# Mutating a minibinder against an IDEAL domain-containing protein

The target is an IDEAL domain-containing protein from Halalkalibacter nanhaiisediminis.

Target sequence: MVICLSSLLWLESERKVNEMKTINFSDLSLEVTKKQLHSMVATVLEGNYQIFWGFSKGKMILNIYNKDVNNKLTFIRHKGFLELVDVHILSQPLIQTLDTCIDFSVKVYQKSVDNNKTKKDFIYQEIDDCLLELHRQKKLNNVTNIEKLKMKLAELYEEWQACQ

Starting binder: NEEELDPNAFAFEIDSVPTKEEIKKALKKDDPSLEELAILIYYLAALIDDDEELEKKLEKAVKELQKSKKAKKLYKKMSKKFSQ

Predicted starting complex, target first:
């Protein structure tokens, strides 16, 4: 597995964000235990950060900041755990803390791989369904529907290729 | 240009992890201070498992912080500072 995933995510984001110097992760769904959150909070407070803890619209917003940087983590509280949903980071040291405390980079990478695998499986199923229907329409000699299904198959094949 | 703010938003600062004694003291208070309310919310958000009585105390602490002019002002100040 990518042990240096945080460095890869940082480099990719830095190239795109060199003008802004930020790294953003949105639409996450990473489970963080309350023990993991506690360890993270204790670690950053030992390390020259201050914490602003905000509550808005049912979400918990954790700002971890000093004079130079602000890092923002957004959580939704569930029964027994927290769901990390957005991360806005302006400092590399905080990514290292997240990796140590919650396996952040590994979890982000694995979620991306799992999402891509799920997308591939869905596309494959749609291709199978279209091939079955194409067979039916050829028996009916429905030229219009045959053409539509061939166009849909071409689009699905392109999508499947993009997931490789 | 934030056109809409959550009128019930609030915030507090943490400069240390609360001790078990500080949490126990805050749990027993009938009229906790703003700092004690923040300790309760940290405890309930970060440390506590499912407990119906403590969830009731969390709801009460949230309502008090939503009324707090100081906690609302802190949320606006920090939101403005970090949105730039």
């Amino acid at each position: 597995m990518v042990i240096c995933l945080s460095s890869l995510l940082w480099l990719e984001s830095e190239r795109k964000v060199n003008e802004m110097k930020t790294i953003n992760f949105s639409d996450l769904s990473l489970e963080v235990t309350k023990k993991q959150l506690h360890s993270m909070v204790a670690t950053v407070l030992e390390g020259n950060y201050q914490i602003f803890w905000g509550f808005s619209k049912g979400k918990m917003i954790l700002n971890i900041y000093n004079k130079d940087v602000n890092n923002k983590l957004t959580f939704i509280r569930h029964k027994g755990f927290l769901e990390l949903v957005d991360v806005h980071i302006l400092s590399q040291p905080l990514i290292q803390t997240l990796d140590t405390c919650i396996d952040f980079s590994v979890k982000v990478y694995q979620k991306s791989v799992d999402n891509n695998k799920t997308k591939k499986d869905f596309i494959y199923q749609e291709i199978d369904d279209c091939l079955l229907e194409l067979h039916r329409q050829k028996k009916l000699n429905n030229v219009t529907n045959i053409e539509k299904l061939k166009m849909k198959l071409a689009e699905l094949y392109e999508e499947w290729q993009a997931c490789q | 240009n934030e056109e809409e703010l959550d009128p019930n938003a609030f915030a507090f600062e943490i400069d240390s992890v609360p001790t078990k004694e500080e949490i126990k003291k805050a749990l027993k208070k009938d009229d906790p201070s703003l700092e004690e309310l923040a300790i309760l919310i940290y405890y309930l958000a970060a440390l506590i498992d499912d407990d119906e009585e403590l969830e009731k105390k969390l709801e009460k602490a949230v309502k008090e912080l939503q009324k707090s002019k100081k906690a609302k002002k802190l949320y606006k100040k920090m939101s403005k500072k970090f949105s730039q």

All structures and binding changes described here come from computation, not from laboratory measurement.

## The binder's strand and the region after helix 2

Trial 1 applies F12L+I14V to the starting binder, the first template, and the predicted effect is neutral. Both positions keep their backbone hydrogen bonds to the target's strand. The smaller Leu12 no longer rests against target Trp53 and Phe55, while Val14 keeps target Ile51 but loses Trp53. Backbone pairing may be what makes these losses tolerable. The template stays.

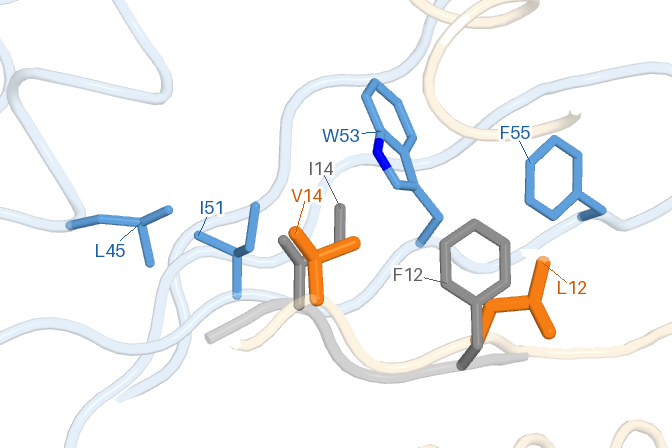
F12L+I14V near target Ile51, Trp53 and Phe55, with old side chains gray, new ones orange and target residues blue. These views use one predicted model apiece and draw its polar contacts as dashes; some don't hold up in repeat predictions, and the text doesn't count them.

Trial 2, F12I+A46S, also leaves predicted binding about the same and is not kept. The binder's Ile12 retains the backbone bond and the packing against target Trp53 and Phe55, so an aromatic ring seems optional here. On binder helix 2, Ser46 only grazes the target, as alanine does.

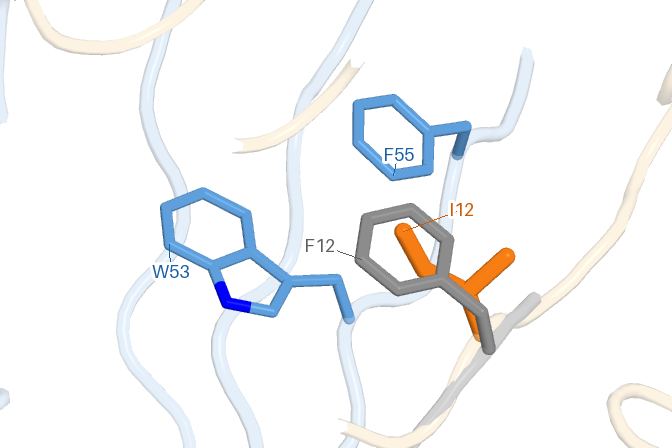
F12I beside target Trp53 and Phe55.

In trial 3, A11D is predicted to impair binding. The binder's Ala11 lies against target Phe52, and a carboxylate there may shed water without gaining a polar partner. That is only an inference, because the variant cannot be placed reliably on the target.

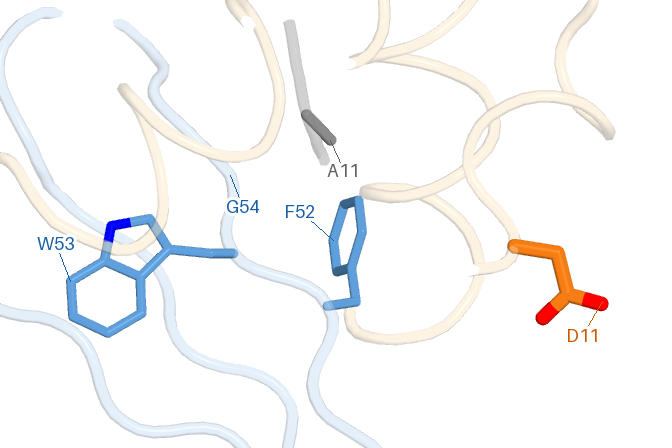
A11D laid onto the template's pose, with target Phe52, Trp53 and Gly54.

Trial 4 makes F10I+D50Q, with a negative predicted effect. In the template, Phe10 pairs its backbone with target Phe55 and packs against it, while Asp50, in the loop after helix 2, touches target Lys79. The variant's position is too uncertain to yield contacts, and the two mutations cannot be judged separately.

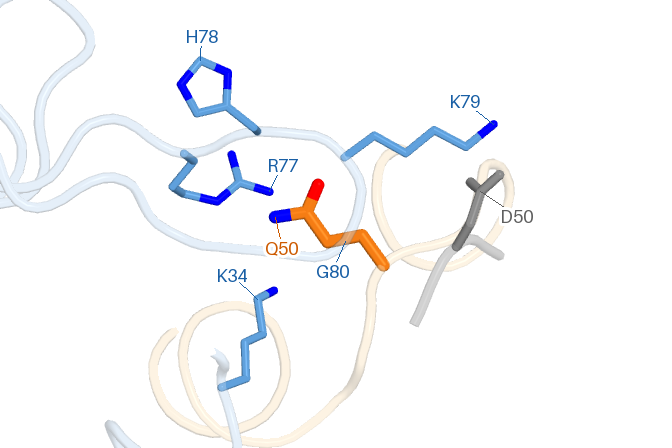
D50Q with target Lys34, Arg77, Lys79 and Gly80.

Trial 5 tests F10M alone, and it too is predicted to impair binding. Methionine is hydrophobic but flexible, and in this template it may substitute poorly for a flat ring against target Phe55. Again, no dependable complex is available to confirm this. The starting binder remains the template.

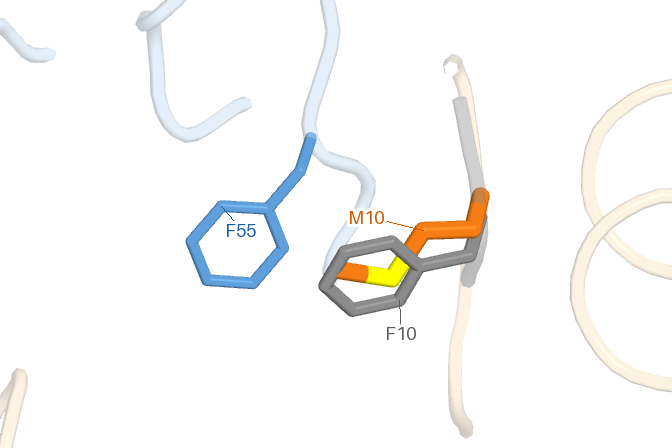
F10M beside target Phe55.

## Helix 2 and the surface around target Phe52

Trial 6 introduces L44Y in binder helix 2, and the predicted effect is positive. Leu44 only brushes target Lys34 and Arg77, whereas Tyr44 makes a backbone hydrogen bond to Lys34. Since that bond does not use the tyrosine hydroxyl, the larger side chain may act indirectly, by adjusting how the helix sits. L44Y enters the template.

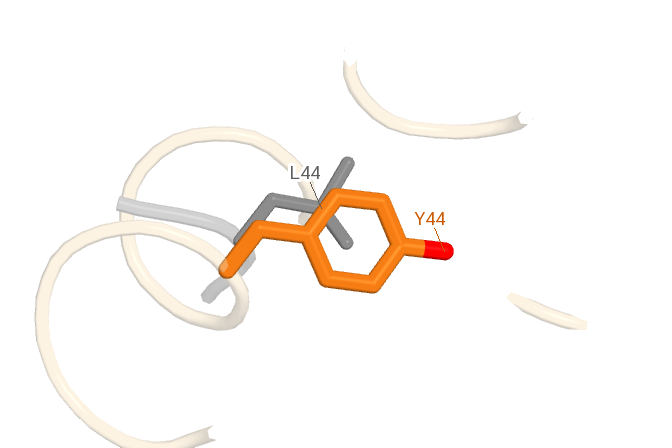
L44Y, with no target residue close enough to be drawn.

In trial 7, A11G is predicted to improve binding and is carried forward. In this template, binder Ala11 hardly meets the target, and Gly11 does little more. The gains lie elsewhere: binder Tyr42, Tyr75 and Phe82 now pack against target Trp53, Phe52 and Asn63, respectively. Removing the methyl group may let the surfaces settle together, which would also fit the poor result with the larger, charged aspartate.

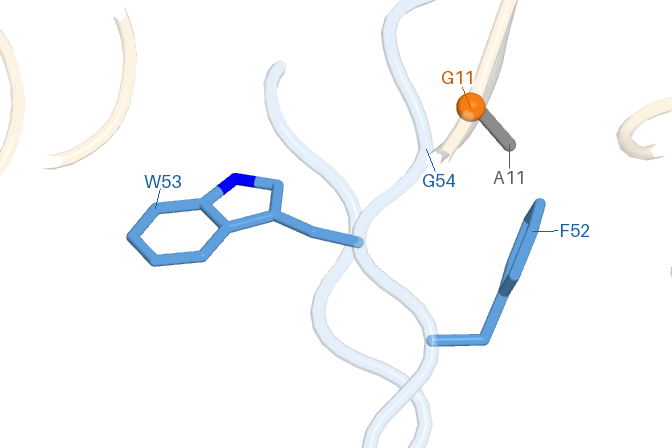
A11G near target Phe52, Trp53 and Gly54.

Trial 8 combines E13I+I48S+M78W, for a positive predicted effect. On the binder's strand, Ile13 trades glutamate's hydrogen bond to target Tyr65 for nonpolar contact with target Phe52. In binder helix 4, Trp78 keeps methionine's contacts with both residues, and its broad ring also reaches target Asn63 and Asn70.

In the binder's loop, Ser48 offers target Lys34 a side-chain hydrogen bond where isoleucine uses its backbone. Binder Asp49 adds a backbone bond to that lysine, and Asp50 a salt bridge. Binder Ala46 gains contact with target His38, while binder Phe82 loses target Phe52 and Asn63. Better cover of the aromatic patch and more polar partners for the lysine could both help, but no mutation is isolated. All three join the template.

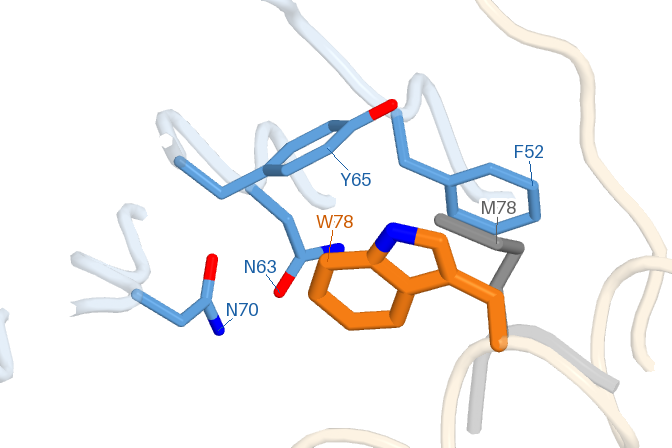
M78W with target Phe52, Asn63, Tyr65 and Asn70.

## The target helix around His38

Trial 9, A46D, has a strongly negative predicted effect. The binder's Ala46 fits against target Leu37 and His38, but Asp46 loses both and merely skims target Lys34. Binder Phe12 also loses its packing with target Trp53 and Phe55, and binder Ile41 with Phe55. New contacts from binder Ile14 to target Ile51 and binder Val17 to target Val41 do not compensate. Serine is tolerated in trial 2, on an earlier template, so charge or extra bulk in a snug site is the likely problem.

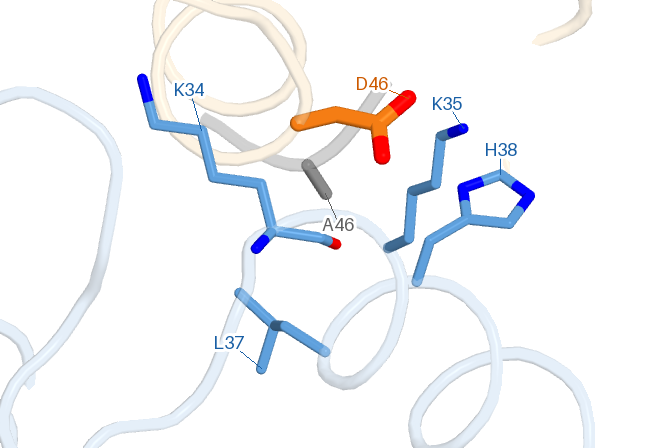
A46D with target Lys34, Leu37 and His38.

In trial 10, V17P+L58Y is predicted to improve binding. In the loop after the binder's strand, Pro17 keeps valine's contacts with target His38 and Ala42 and adds Leu45. Its ring supplies nonpolar surface and may stiffen the loop. In binder helix 3, Tyr58 lies against target Arg77, as leucine does.

Elsewhere, binder Ile14 gains packing with target Leu45 and Ile51, and binder Tyr44 a backbone bond to Arg77. A few contacts disappear, including that of binder Phe12 with target Phe55. Either mutation could be responsible, and both are kept.

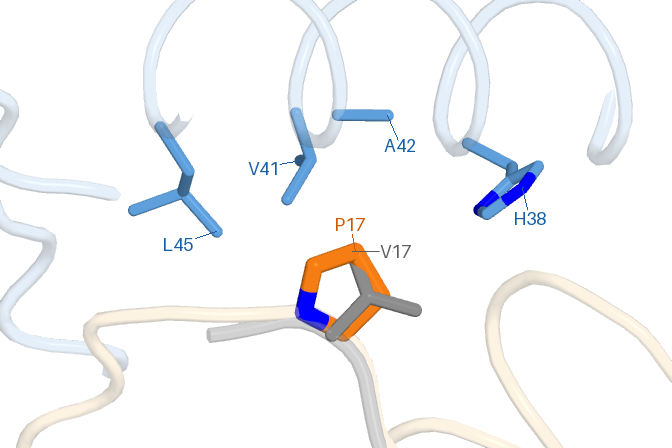
V17P with target His38, Val41, Ala42 and Leu45.

## The ends of the binder's strand

Trial 11 makes D15V, with no appreciable change in predicted binding. The binder's Asp15, just past the strand, is at the fringe of target Leu45 and Gln50, and valine packs against Gln50. Distant contacts appear too, including a salt bridge from binder Glu3 to target Lys72, but added contacts need not make a better design. The template stays.

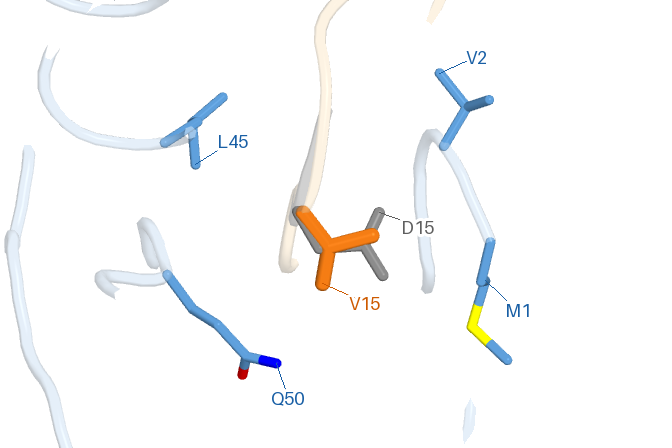
D15V near target Leu45 and Gln50, with the old binder laid onto the new pose.

For D15S, in trial 12, the predicted effect is again neutral. Serine forms a hydrogen bond to target Gln50, which may be worth little more than a bond to water. Charged, nonpolar and small polar side chains thus fare alike here, and the template keeps Asp15.

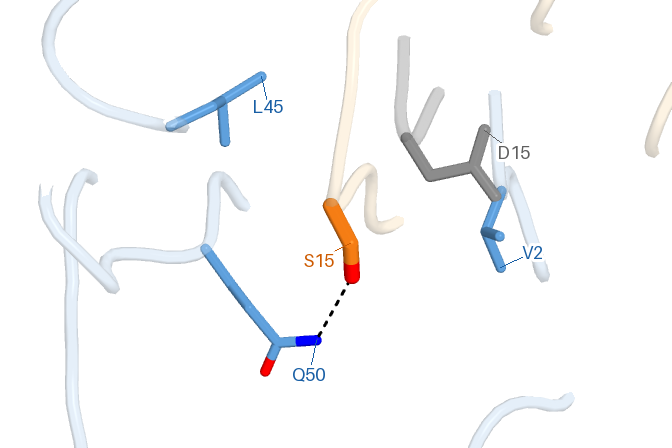
D15S with target Val2, Leu45 and Gln50.

Trial 13, I14Y+Y42N, is predicted to impair binding severely. In the template, Ile14 nestles among target Leu45, Ile51 and Trp53. Binder Tyr42 lies against target His38, Val41 and Trp53 and hydrogen-bonds to the histidine. Tyrosine may crowd the first site, and asparagine may be too short and polar to fill the second. The variant has no trustworthy placement, and the harm could come from either mutation or both.

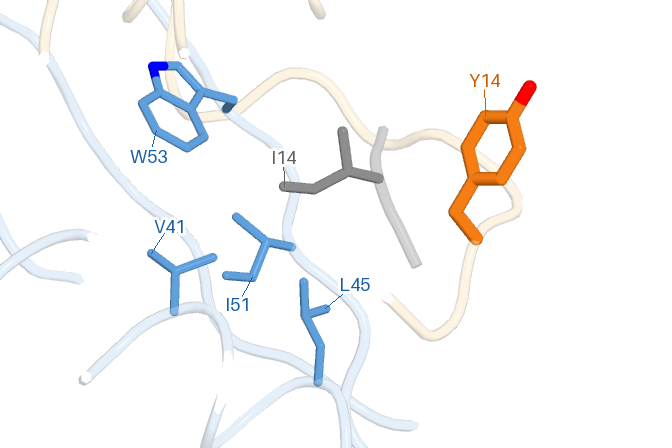
I14Y laid onto the template's pose, with target Val41, Leu45, Ile51 and Trp53.

In trial 14, F10T leaves predicted binding essentially unchanged and is not adopted. The binder's Thr10 keeps the backbone bond to target Phe55 without the side-chain packing, and binder Asp6 regains a hydrogen bond to the backbone of target Lys57. The ring is therefore dispensable here. The contrast with F10M and F10I+D50Q may reflect support from the mutations adopted since, although the substitutions also differ.

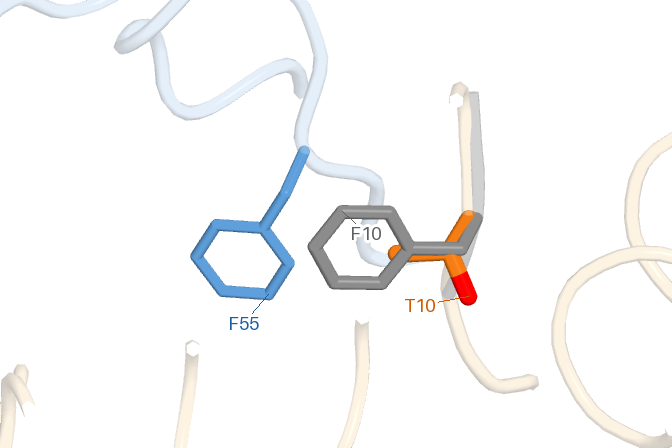
F10T beside target Phe55.

## Helix 3 and target Arg77

Trial 15 shortens an acidic side chain in binder helix 3 with E55D, and the predicted effect is neutral. Aspartate loses glutamate's packing against target Arg77 but preserves the salt bridge, suggesting that charge matters more than length. Glu55 stays in the template.

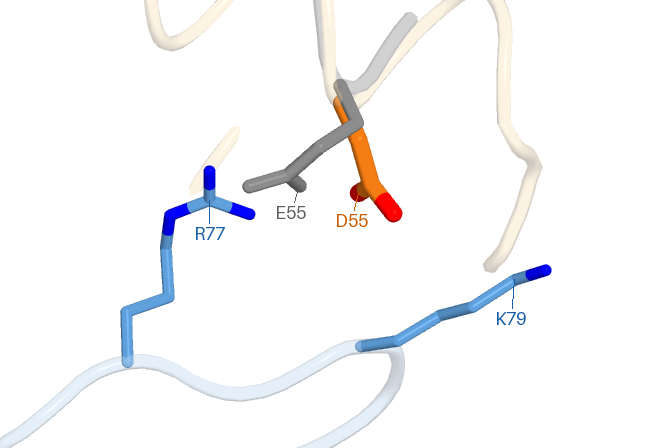
E55D with target Arg77 and Lys79.

Trial 16 reverses that charge with E55K, which is predicted to impair binding. The binder's Lys55 finds no stable partner, plausibly because target Arg77 repels it. Hydrogen bonds from binder Tyr44 to Arg77 and from binder Ser48 to target Lys34 also vanish. Gains around the strand, such as binder Phe12 meeting target Phe55, do not offset the losses.

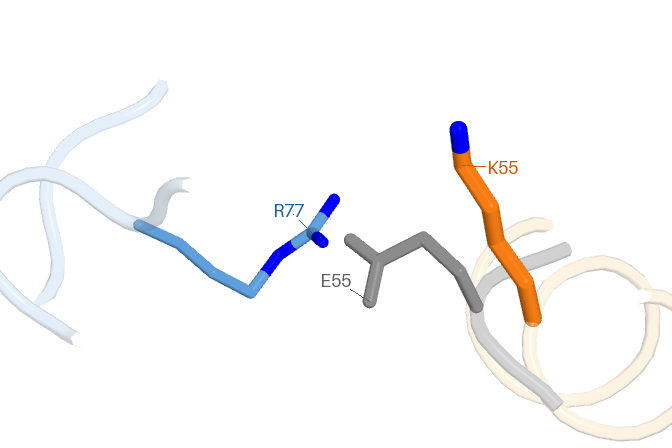
E55K beside target Arg77.

## The whole interface

The best design is the template from trial 10, carrying A11G+E13I+V17P+L44Y+I48S+L58Y+M78W. Together these mutations are predicted to improve binding greatly over the start, and the interface is modelled with confidence.

Final binder: NEEELDPNAFGFIIDSPPTKEEIKKALKKDDPSLEELAILIYYYAALSDDDEELEKKYEKAVKELQKSKKAKKLYKKWSKKFSQ

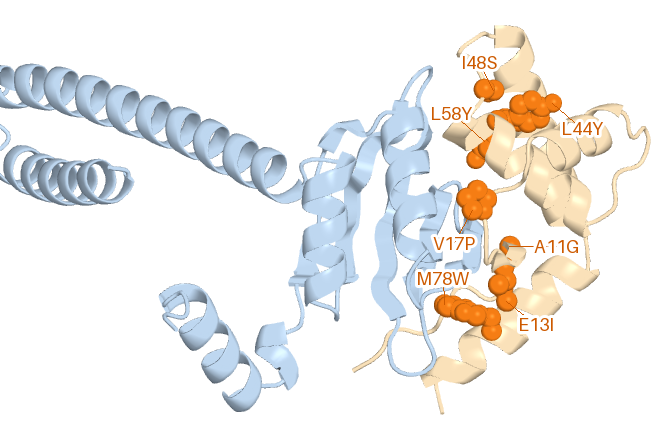
The final complex, with the target pale blue, the binder pale orange and side chains that differ from the start as orange spheres.

The predictions favor a binder strand whose positions 10, 12 and 14 pair through the backbone with target Phe55, Trp53 and Ile51. Smaller hydrophobic residues are tolerated at 12 and 14, glycine is preferred at 11, and 15 is permissive. Phenylalanine is the safest choice at 10, although the final template accepts threonine.

Against the target helix, they favor a small residue at binder position 46, tyrosine at 42 and a compact nonpolar residue at 17. Binder Ile13 and Trp78 cover target Phe52, and binder Ser48 and Asp50 give target Lys34 polar partners, though the mutations at 13, 17, 48, 58 and 78 are supported only in combination. Near target Arg77, the favored binder has tyrosines at 44 and 58 and an acidic residue at 55. The predictions argue against aspartate at 11 or 46, lysine at 55, and tyrosine at 14 together with asparagine at 42.